# Side-chain changes in a minibinder against a RelE/ParE family toxin

Target sequence: MIAILWTNRARNDYWQNISYLEEKWTLKEVYHFMDKVEAFLDLLANGNLAFKTTNYKFVYEVPVTKHVSLFYKVASDNSIELLRFWNSYQDPEKFTL

Starting binder sequence: MSKLSKEEKERIKNKYYILYRAMKLMLKYPLNEEDKKYDESAELYGKVKRFIEENYGSFENFEKAVKKLLQ

In silico complex, binder last:
């Protein structure tokens, strides 16, 4: 079992993605996103995922949906910190970790 | 007292279901040590919990009512 830890930025991103989908898309898109995030975090906690590397040491990126990627950091042998839920509709120049 | 249409009541139900699920996920996994100093989610979770209990009696009843909307 791997400890999954939120950051305040990742929690804010999660809320903002839900709000965006609720405003600009449908309730089914909101529930689809929530289902995918819930399932993915469970898989991370169980250590069942192959990881796409990034240019940042110990930071990985995985697509949760077509338009939203999760960025996370392997903080120790037994812990992962959730860093960002980045929506591809956002300006890539604004991306920070 | 309530003058809300059936459609408006369903929208409110969906709003609270979304909040409830999101808060459950955020409470399932803790904040890292650095961010624990400031966590307002407990107050919001309390408001959501109170709404559900007052209007549906239990989380189980609330979830059943919302799932019918998704069918």
């Amino acid at each position: 079992m791997i400890a999954i830890l939120w950051t305040n930025r990742a929690r804010n991103d999660y809320w903002q993605n839900i709000s965006y989908l609720e405003e600009k898309w449908t309730l089914k898109e909101v529930y689809h996103f929530m289902d995918k995030v819930e399932a993915f975090l469970d898989l991370l906690a169980n250590g069942n995922l192959a990881f796409k590397t990034t240019n940042y040491k110990f930071v990985y990126e995985v697509p949760v949906t077509k338009h939203v990627s999760l960025f996370y950091k392997v903080a120790s042998d037994n812990s992962i910190e959730l860093l960002r839920f980045w929506n591809s509709y956002q300006d890539p120049e604004k991306f920070t970790l | 007292m309530s003058k809300l249409s059936k459609e408006e009541k369903e929208r409110i139900k969906n709003k609270y279901y979304i909040l409830y699920r999101a808060m459950k996920l955020m409470l399932k996994y803790p904040l890292n040590e650095e961010d624990k100093k400031y966590d307002e989610s407990a107050e919001l979770y309390g408001k959501v919990k109170r709404f559900i209990e007052e209007n549906y009696g239990s989380f189980e009843n609330f979830e059943k009512a919302v799932k019918k909307l998704l069918q």

The target is a type II toxin-antitoxin system toxin of the RelE/ParE family, from Flavobacteriaceae. The site spans a helical face, including Arg11, Tyr14, Trp15, Tyr31 and Met34, and a strand carrying Ile4, Leu5 and Trp6. The 71-residue minibinder lays its first helix along that face and the following loop beside the strand.

However plausible they seem, all structures and binding effects here are predictions, not measurements. Each variant is made from, and compared with, the best design so far, called the incumbent. Changes always refer to binder residues.

## 1. p.Leu19Met + p.Tyr29Arg

Against the incumbent, p.Leu19Met + p.Tyr29Arg is predicted to make a poorer binder. In the first helix, Met19 touches target Trp15 as leucine does. In the loop, Arg29 gives up tyrosine's contacts with target Ile4 and Leu41 for Ala3, and binder Pro30 loses its backbone hydrogen bond to target Trp6. A charged side chain may suit this hydrophobic patch badly, although the changes are not separated.

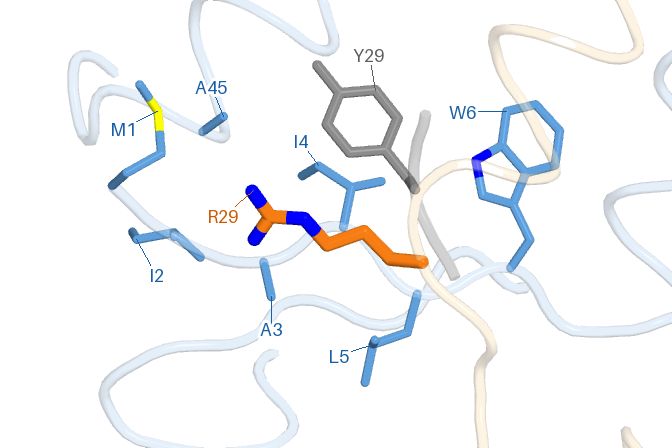
The p.Tyr29Arg change near target Ala3, Ile4 and Trp6, with the old side chain gray, the new one orange and target residues blue. Each close-up shows one of several predicted models, with close polar atoms joined by dashes; the text counts only contacts that most of the models share.

## 2. p.Arg21Lys

The p.Arg21Lys change leaves the predicted hold on the target about as it was. Arg21, in the first helix, lies against target Met34 and forms salt bridges with target Asp35 and Glu38. Lysine loses the Glu38 bridge but adds contact with target Tyr31. Binder Lys28 and Tyr29 also gain polar bonds to target Asp42, perhaps compensating. The incumbent stays.

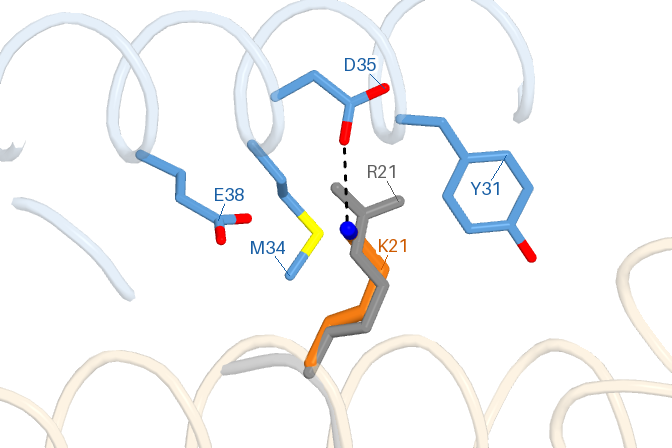
The p.Arg21Lys change beside target Tyr31, Met34, Asp35 and Glu38.

## 3. p.Leu70Phe

For the p.Leu70Phe variant, we would expect binding on par with the incumbent's. Both side chains reach target Tyr31 from the binder's last helix. An aromatic ring apparently offers nothing extra here, and leucine is kept.

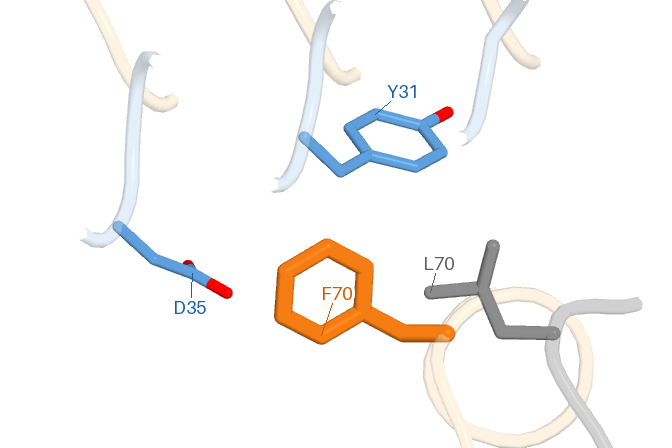
The p.Leu70Phe change near target Tyr31 and Asp35.

## 4. p.Pro30Leu + p.Asp39Asn

With p.Pro30Leu + p.Asp39Asn, the binder is predicted to hold the target far more loosely. In the incumbent's loops, Pro30 rests against target Leu5 and shares a backbone hydrogen bond with Trp6, while Asp39 forms a salt bridge with target Arg11. The variant cannot be placed reliably on the target, so its contacts are unknown. Losing proline's rigidity, aspartate's charge or both could be responsible.

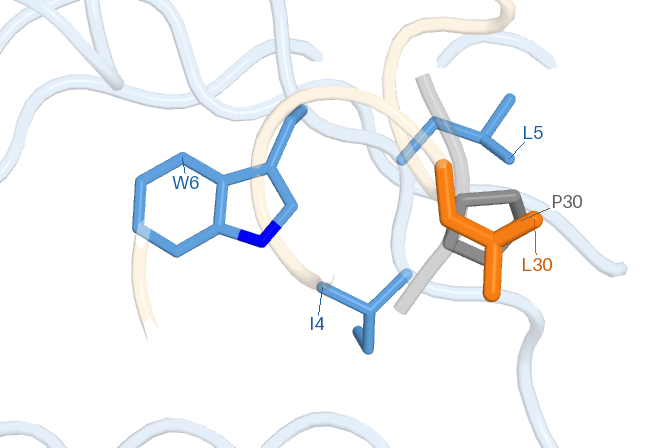
The p.Pro30Leu change near target Ile4, Leu5 and Trp6, with the variant superimposed on the earlier design's pose.

## 5. p.Arg21Asp + p.Tyr29Phe

Modelling estimates that p.Arg21Asp + p.Tyr29Phe diminishes binding. Asp21 touches only target Tyr31, losing arginine's contact with Met34 and its salt bridges to target Asp35 and Glu38. Phe29 preserves the contacts with target Ile4 and Leu41. Placing a negative charge near acidic residues is a plausible cost, but the missing tyrosine hydroxyl may also contribute.

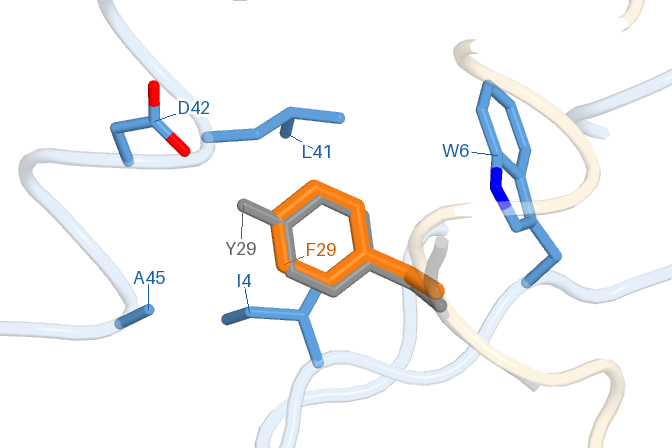
The p.Tyr29Phe change near target Ile4, Leu41 and Asp42.

## 6. p.Leu19Pro

The p.Leu19Pro variant is predicted to engage the target less strongly than the incumbent does. Proline still meets target Trp15, so lost contacts do not explain the result. It lacks a backbone amide hydrogen, however, and probably strains the binder's first helix.

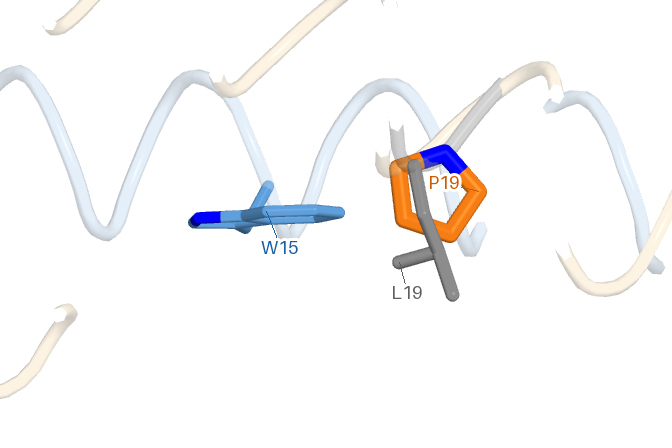
The p.Leu19Pro change beside target Trp15.

## 7. p.Ile18Val

Compared with the incumbent, p.Ile18Val is predicted to leave binding essentially unchanged. Binder Ile18, in the first helix, nestles against target Val30, Tyr31 and Met34. The shorter valine lets go of Tyr31 but keeps the others, which seems sufficient. With no clear gain, isoleucine stays.

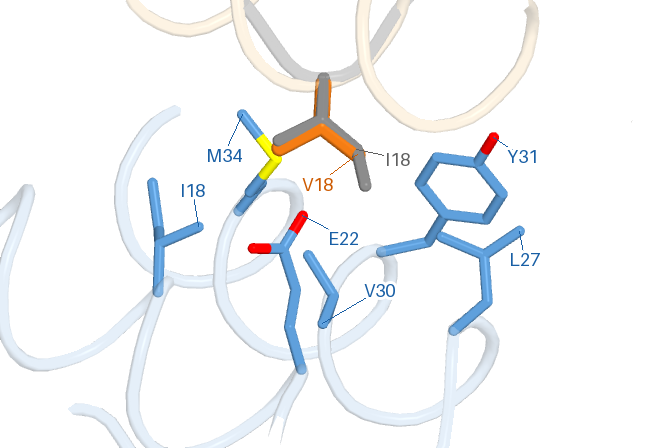
The p.Ile18Val change near target Val30, Tyr31 and Met34.

## 8. p.Ala22Ile

The p.Ala22Ile change leaves the computed grip much as it was. From the first helix, alanine touches only target Trp15, whereas isoleucine also reaches target Tyr14 and Ile18. Meanwhile, binder Met26 loses contact with Tyr14, and binder Ser41 its hydrogen bond to target Arg11. Gains and losses may cancel, and the change is not kept.

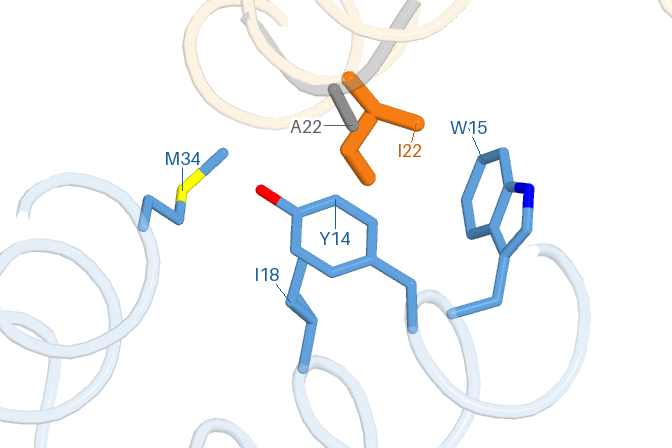
The p.Ala22Ile change near target Tyr14, Trp15 and Ile18.

## 9. p.Met23Asp + p.Tyr38Gln

For p.Met23Asp + p.Tyr38Gln, expected binding is comparable to the incumbent's. Met23, in the first helix, leans on target Trp15, while aspartate makes no lasting contact. Loop position 38 only grazes target Asn8 with either side chain. Both positions appear peripheral, and neither change is kept.

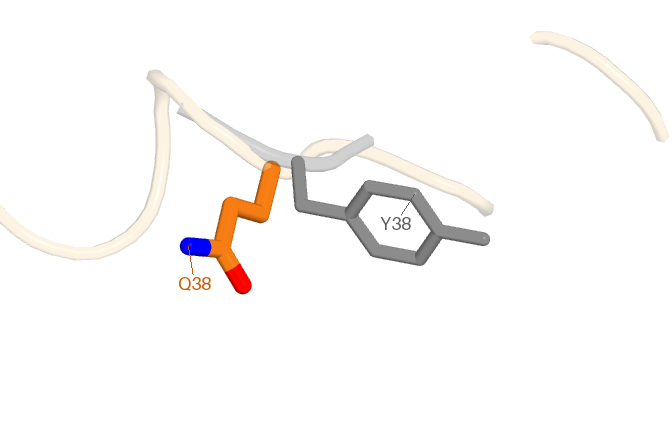
The p.Tyr38Gln change, with no target residue near enough to appear.

## 10. p.Leu31Phe

Carrying p.Leu31Phe, the binder is predicted to hold the target more loosely. Leu31 extends from the loop to target Trp6, Thr7 and Arg11, and phenylalanine trades Thr7 for Asn8. The larger, rigid ring may fit awkwardly where the target's strand gives way to helix.

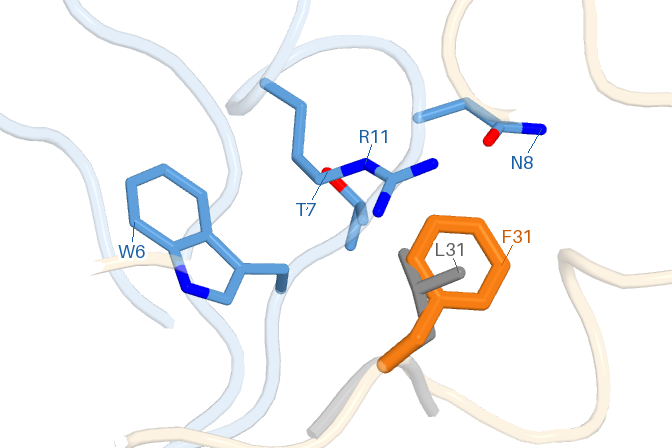
The p.Leu31Phe change among target Trp6, Thr7, Asn8 and Arg11.

## 11. p.Ser41Asn

The calculation estimates that p.Ser41Asn does not appreciably alter binding. In a binder loop, Ser41 hydrogen-bonds to target Arg11, whereas asparagine merely brushes Arg11 and Asn12. That bond therefore seems dispensable, though the incumbent stays.

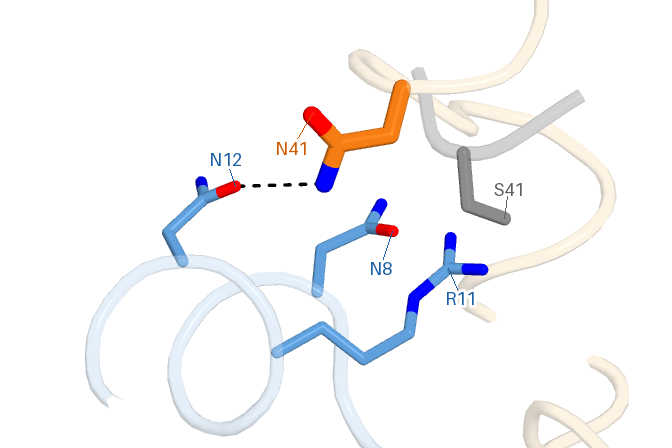
The p.Ser41Asn change near target Asn8, Arg11 and Asn12, with the old binder superimposed on the new pose.

## 12. p.Leu31Ala + p.Asn32Leu

The p.Leu31Ala + p.Asn32Leu variant is predicted to engage the target more strongly than the incumbent does, and replaces it. Ala31 only skims the target, giving up leucine's close contacts. Leu32 retains asparagine's backbone hydrogen bond with target Trp6 and its contact with Leu5, and also reaches target Glu81. Binder Asp35 and Tyr38 settle against target Thr7 and Asn8 respectively, while binder Ser41 loses its bond to Arg11.

Less bulk at 31 may let the loop seat better, and leucine at 32 may cover the strand better than a polar amide. Neither change can be credited alone.

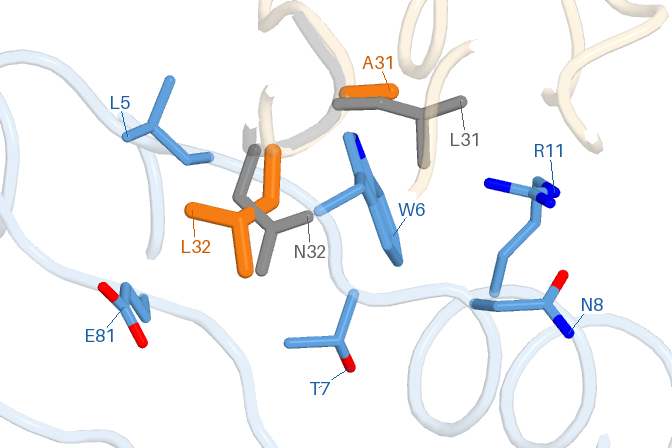
The p.Leu31Ala + p.Asn32Leu changes near target Leu5, Trp6, Arg11 and Glu81.

## 13. p.Met26Thr

Against the new incumbent, p.Met26Thr is predicted to give a poorer binder. Met26 projects from the first helix among target Trp6, Arg11, Tyr14 and Trp15. Threonine fails to reach Trp15, and binder Tyr29 loses a backbone hydrogen bond to Trp6. This largely aromatic pocket probably suits a long, flexible, nonpolar side chain better than a short polar one.

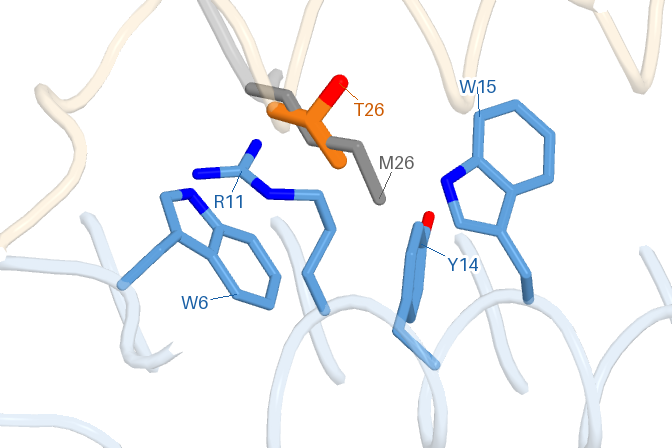
The p.Met26Thr change among target Trp6, Arg11, Tyr14 and Trp15.

## 14. p.Glu40Asp

The p.Glu40Asp change leaves the predicted hold looser than the incumbent's. It shortens a loop side chain while preserving its charge. Neither residue touches the target consistently here, so the contacts offer no explanation.

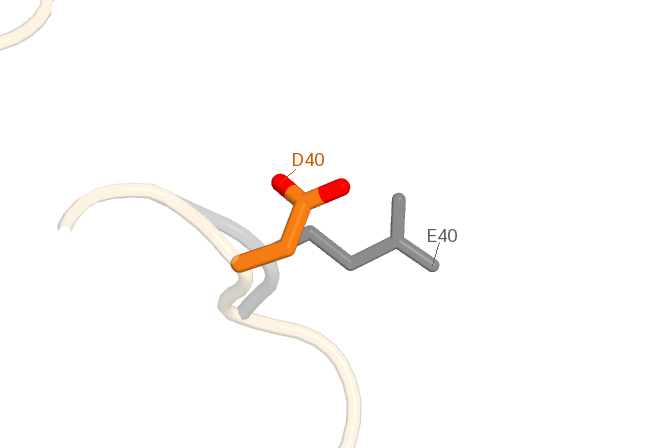
The p.Glu40Asp change, with no target residue within the view.

## 15. p.Ala22Gln

For the p.Ala22Gln variant, we would expect stronger binding than the incumbent's, and it is carried forward. Glutamine extends alanine's contact with target Trp15 to target Tyr14 and Ile18. Salt bridges appear from binder Lys15 to target Glu22 and from binder Glu40 to target Arg11, and binder Asp35 gains a backbone hydrogen bond to target Asn8.

Isoleucine reaches the same residues in variant 8 without predicted benefit, so filling the space is not the whole explanation. Glutamine's unbranched shape and polar tip may fit better, although the loop also differs between the two backgrounds.

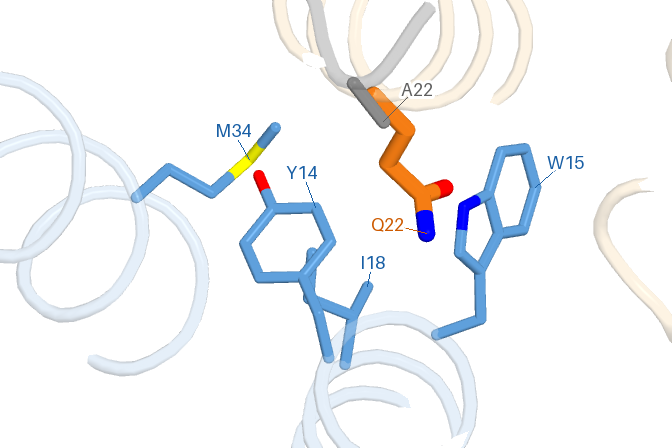
The p.Ala22Gln change near target Tyr14, Trp15 and Ile18.

## 16. p.Tyr29Phe

With p.Tyr29Phe alone, the binder is predicted to hold the target far more loosely than the incumbent does. The ring still meets target Ile4 and Leu41, and the backbone gains a hydrogen bond to target Trp6. Binder Lys28 pairs with target Asp42, but the salt bridges of binder Lys15 and Glu40 disappear, as does binder Asp35's backbone bond to target Asn8. The hydroxyl, which reaches Asp42 in variant 2, may help position the binder, but local contacts do not explain so large a loss.

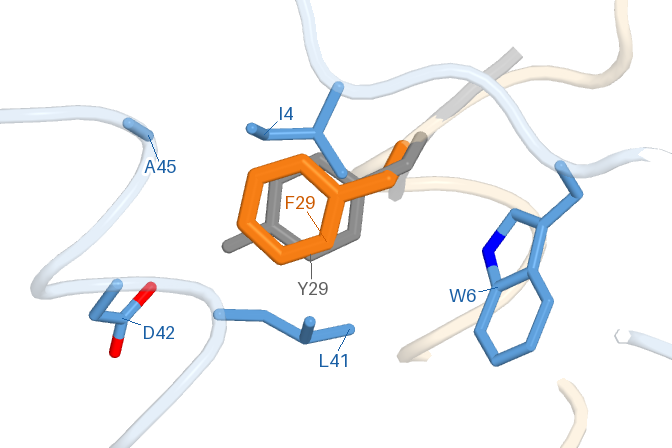
The p.Tyr29Phe change near target Ile4, Trp6, Leu41 and Asp42.

## 17. p.Lys9His + p.Tyr29Phe

Modelling estimates that p.Lys9His + p.Tyr29Phe greatly diminishes binding. Position 9, in the first helix, stays clear of the target with either residue. Phe29 again keeps its hydrophobic partners, while binder Asn14 loses its hydrogen bond to target Tyr31 and binder Asp35 shifts away from target Thr7 toward Arg11. Given variant 16, p.Tyr29Phe could account for the loss by itself.

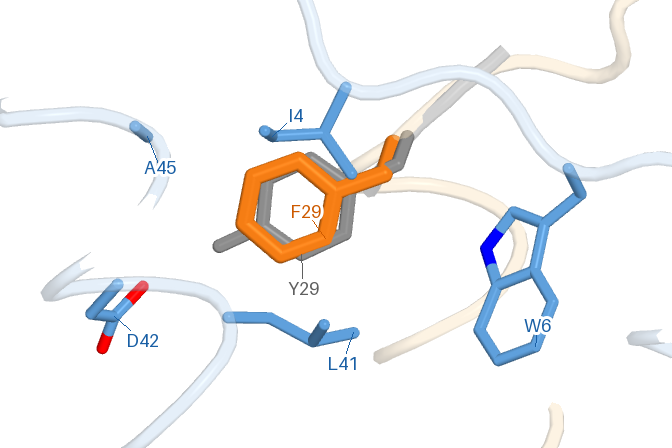
The p.Tyr29Phe change with target Ile4, Trp6, Leu41, Asp42 and Ala45.

## 18. p.Asn14Met

The p.Asn14Met variant is predicted to engage the target much less strongly than the incumbent does. Asn14, in the first helix, touches target Leu27 and hydrogen-bonds to target Tyr31. Methionine keeps only the Leu27 contact, and the distant binder Asp35 loses its hold on target Thr7 and Asn8. The amide may help fix the helix in a position that the rest of the interface depends on.

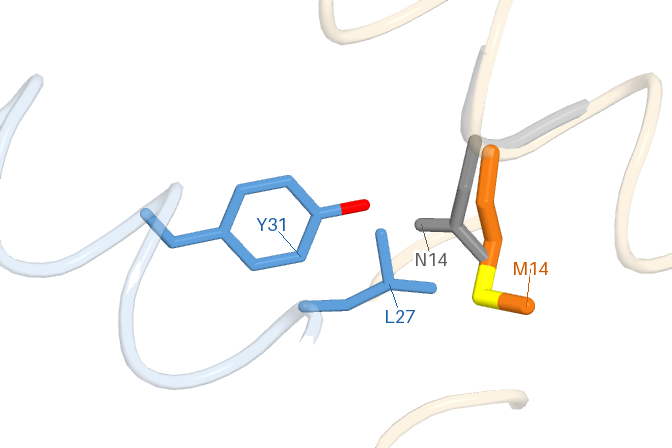
The p.Asn14Met change beside target Leu27 and Tyr31.

## The resulting design

The best design is variant 15, carrying p.Ala22Gln + p.Leu31Ala + p.Asn32Leu. It is predicted to bind far better than the starting design, and its interface is modelled with confidence.

Final binder sequence: MSKLSKEEKERIKNKYYILYRQMKLMLKYPALEEDKKYDESAELYGKVKRFIEENYGSFENFEKAVKKLLQ

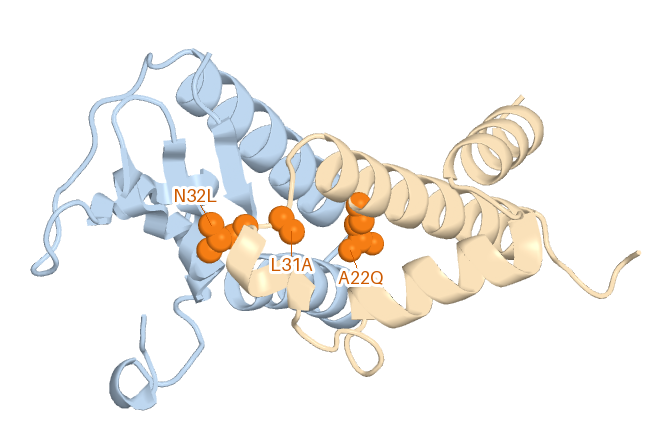
The final complex, with the target pale blue, the binder pale orange and side chains that differ from the start as orange spheres.

## What the predictions favor

Along the binder's first helix, the predictions favor a hydrogen-bonding Asn14 facing target Tyr31, a branched hydrophobic residue at 18, and a positive charge at 21 opposite target Asp35 and Glu38. Gln22 and the long, nonpolar Met26 suit the aromatic surface around target Tyr14 and Trp15. Binder Leu25 also lies in the heart of the interface, but is untested.

In the following loop, they favor Tyr29, hydroxyl included, against target Ile4 and Leu41, and a small residue at 31 together with leucine at 32. Binder Pro30 and Leu32 maintain backbone hydrogen bonds to target Trp6, and an acidic binder residue, finally Glu40, pairs with target Arg11. Binder positions 23, 38, 41 and 70 tolerate the replacements tried.

The changes to avoid are proline at 19, methionine at 14, threonine at 26, phenylalanine at 29 or 31, and aspartate at 40. Aspartate at 21, arginine at 29, leucine at 30 and asparagine at 39 are also suspect, although each appears only alongside another change.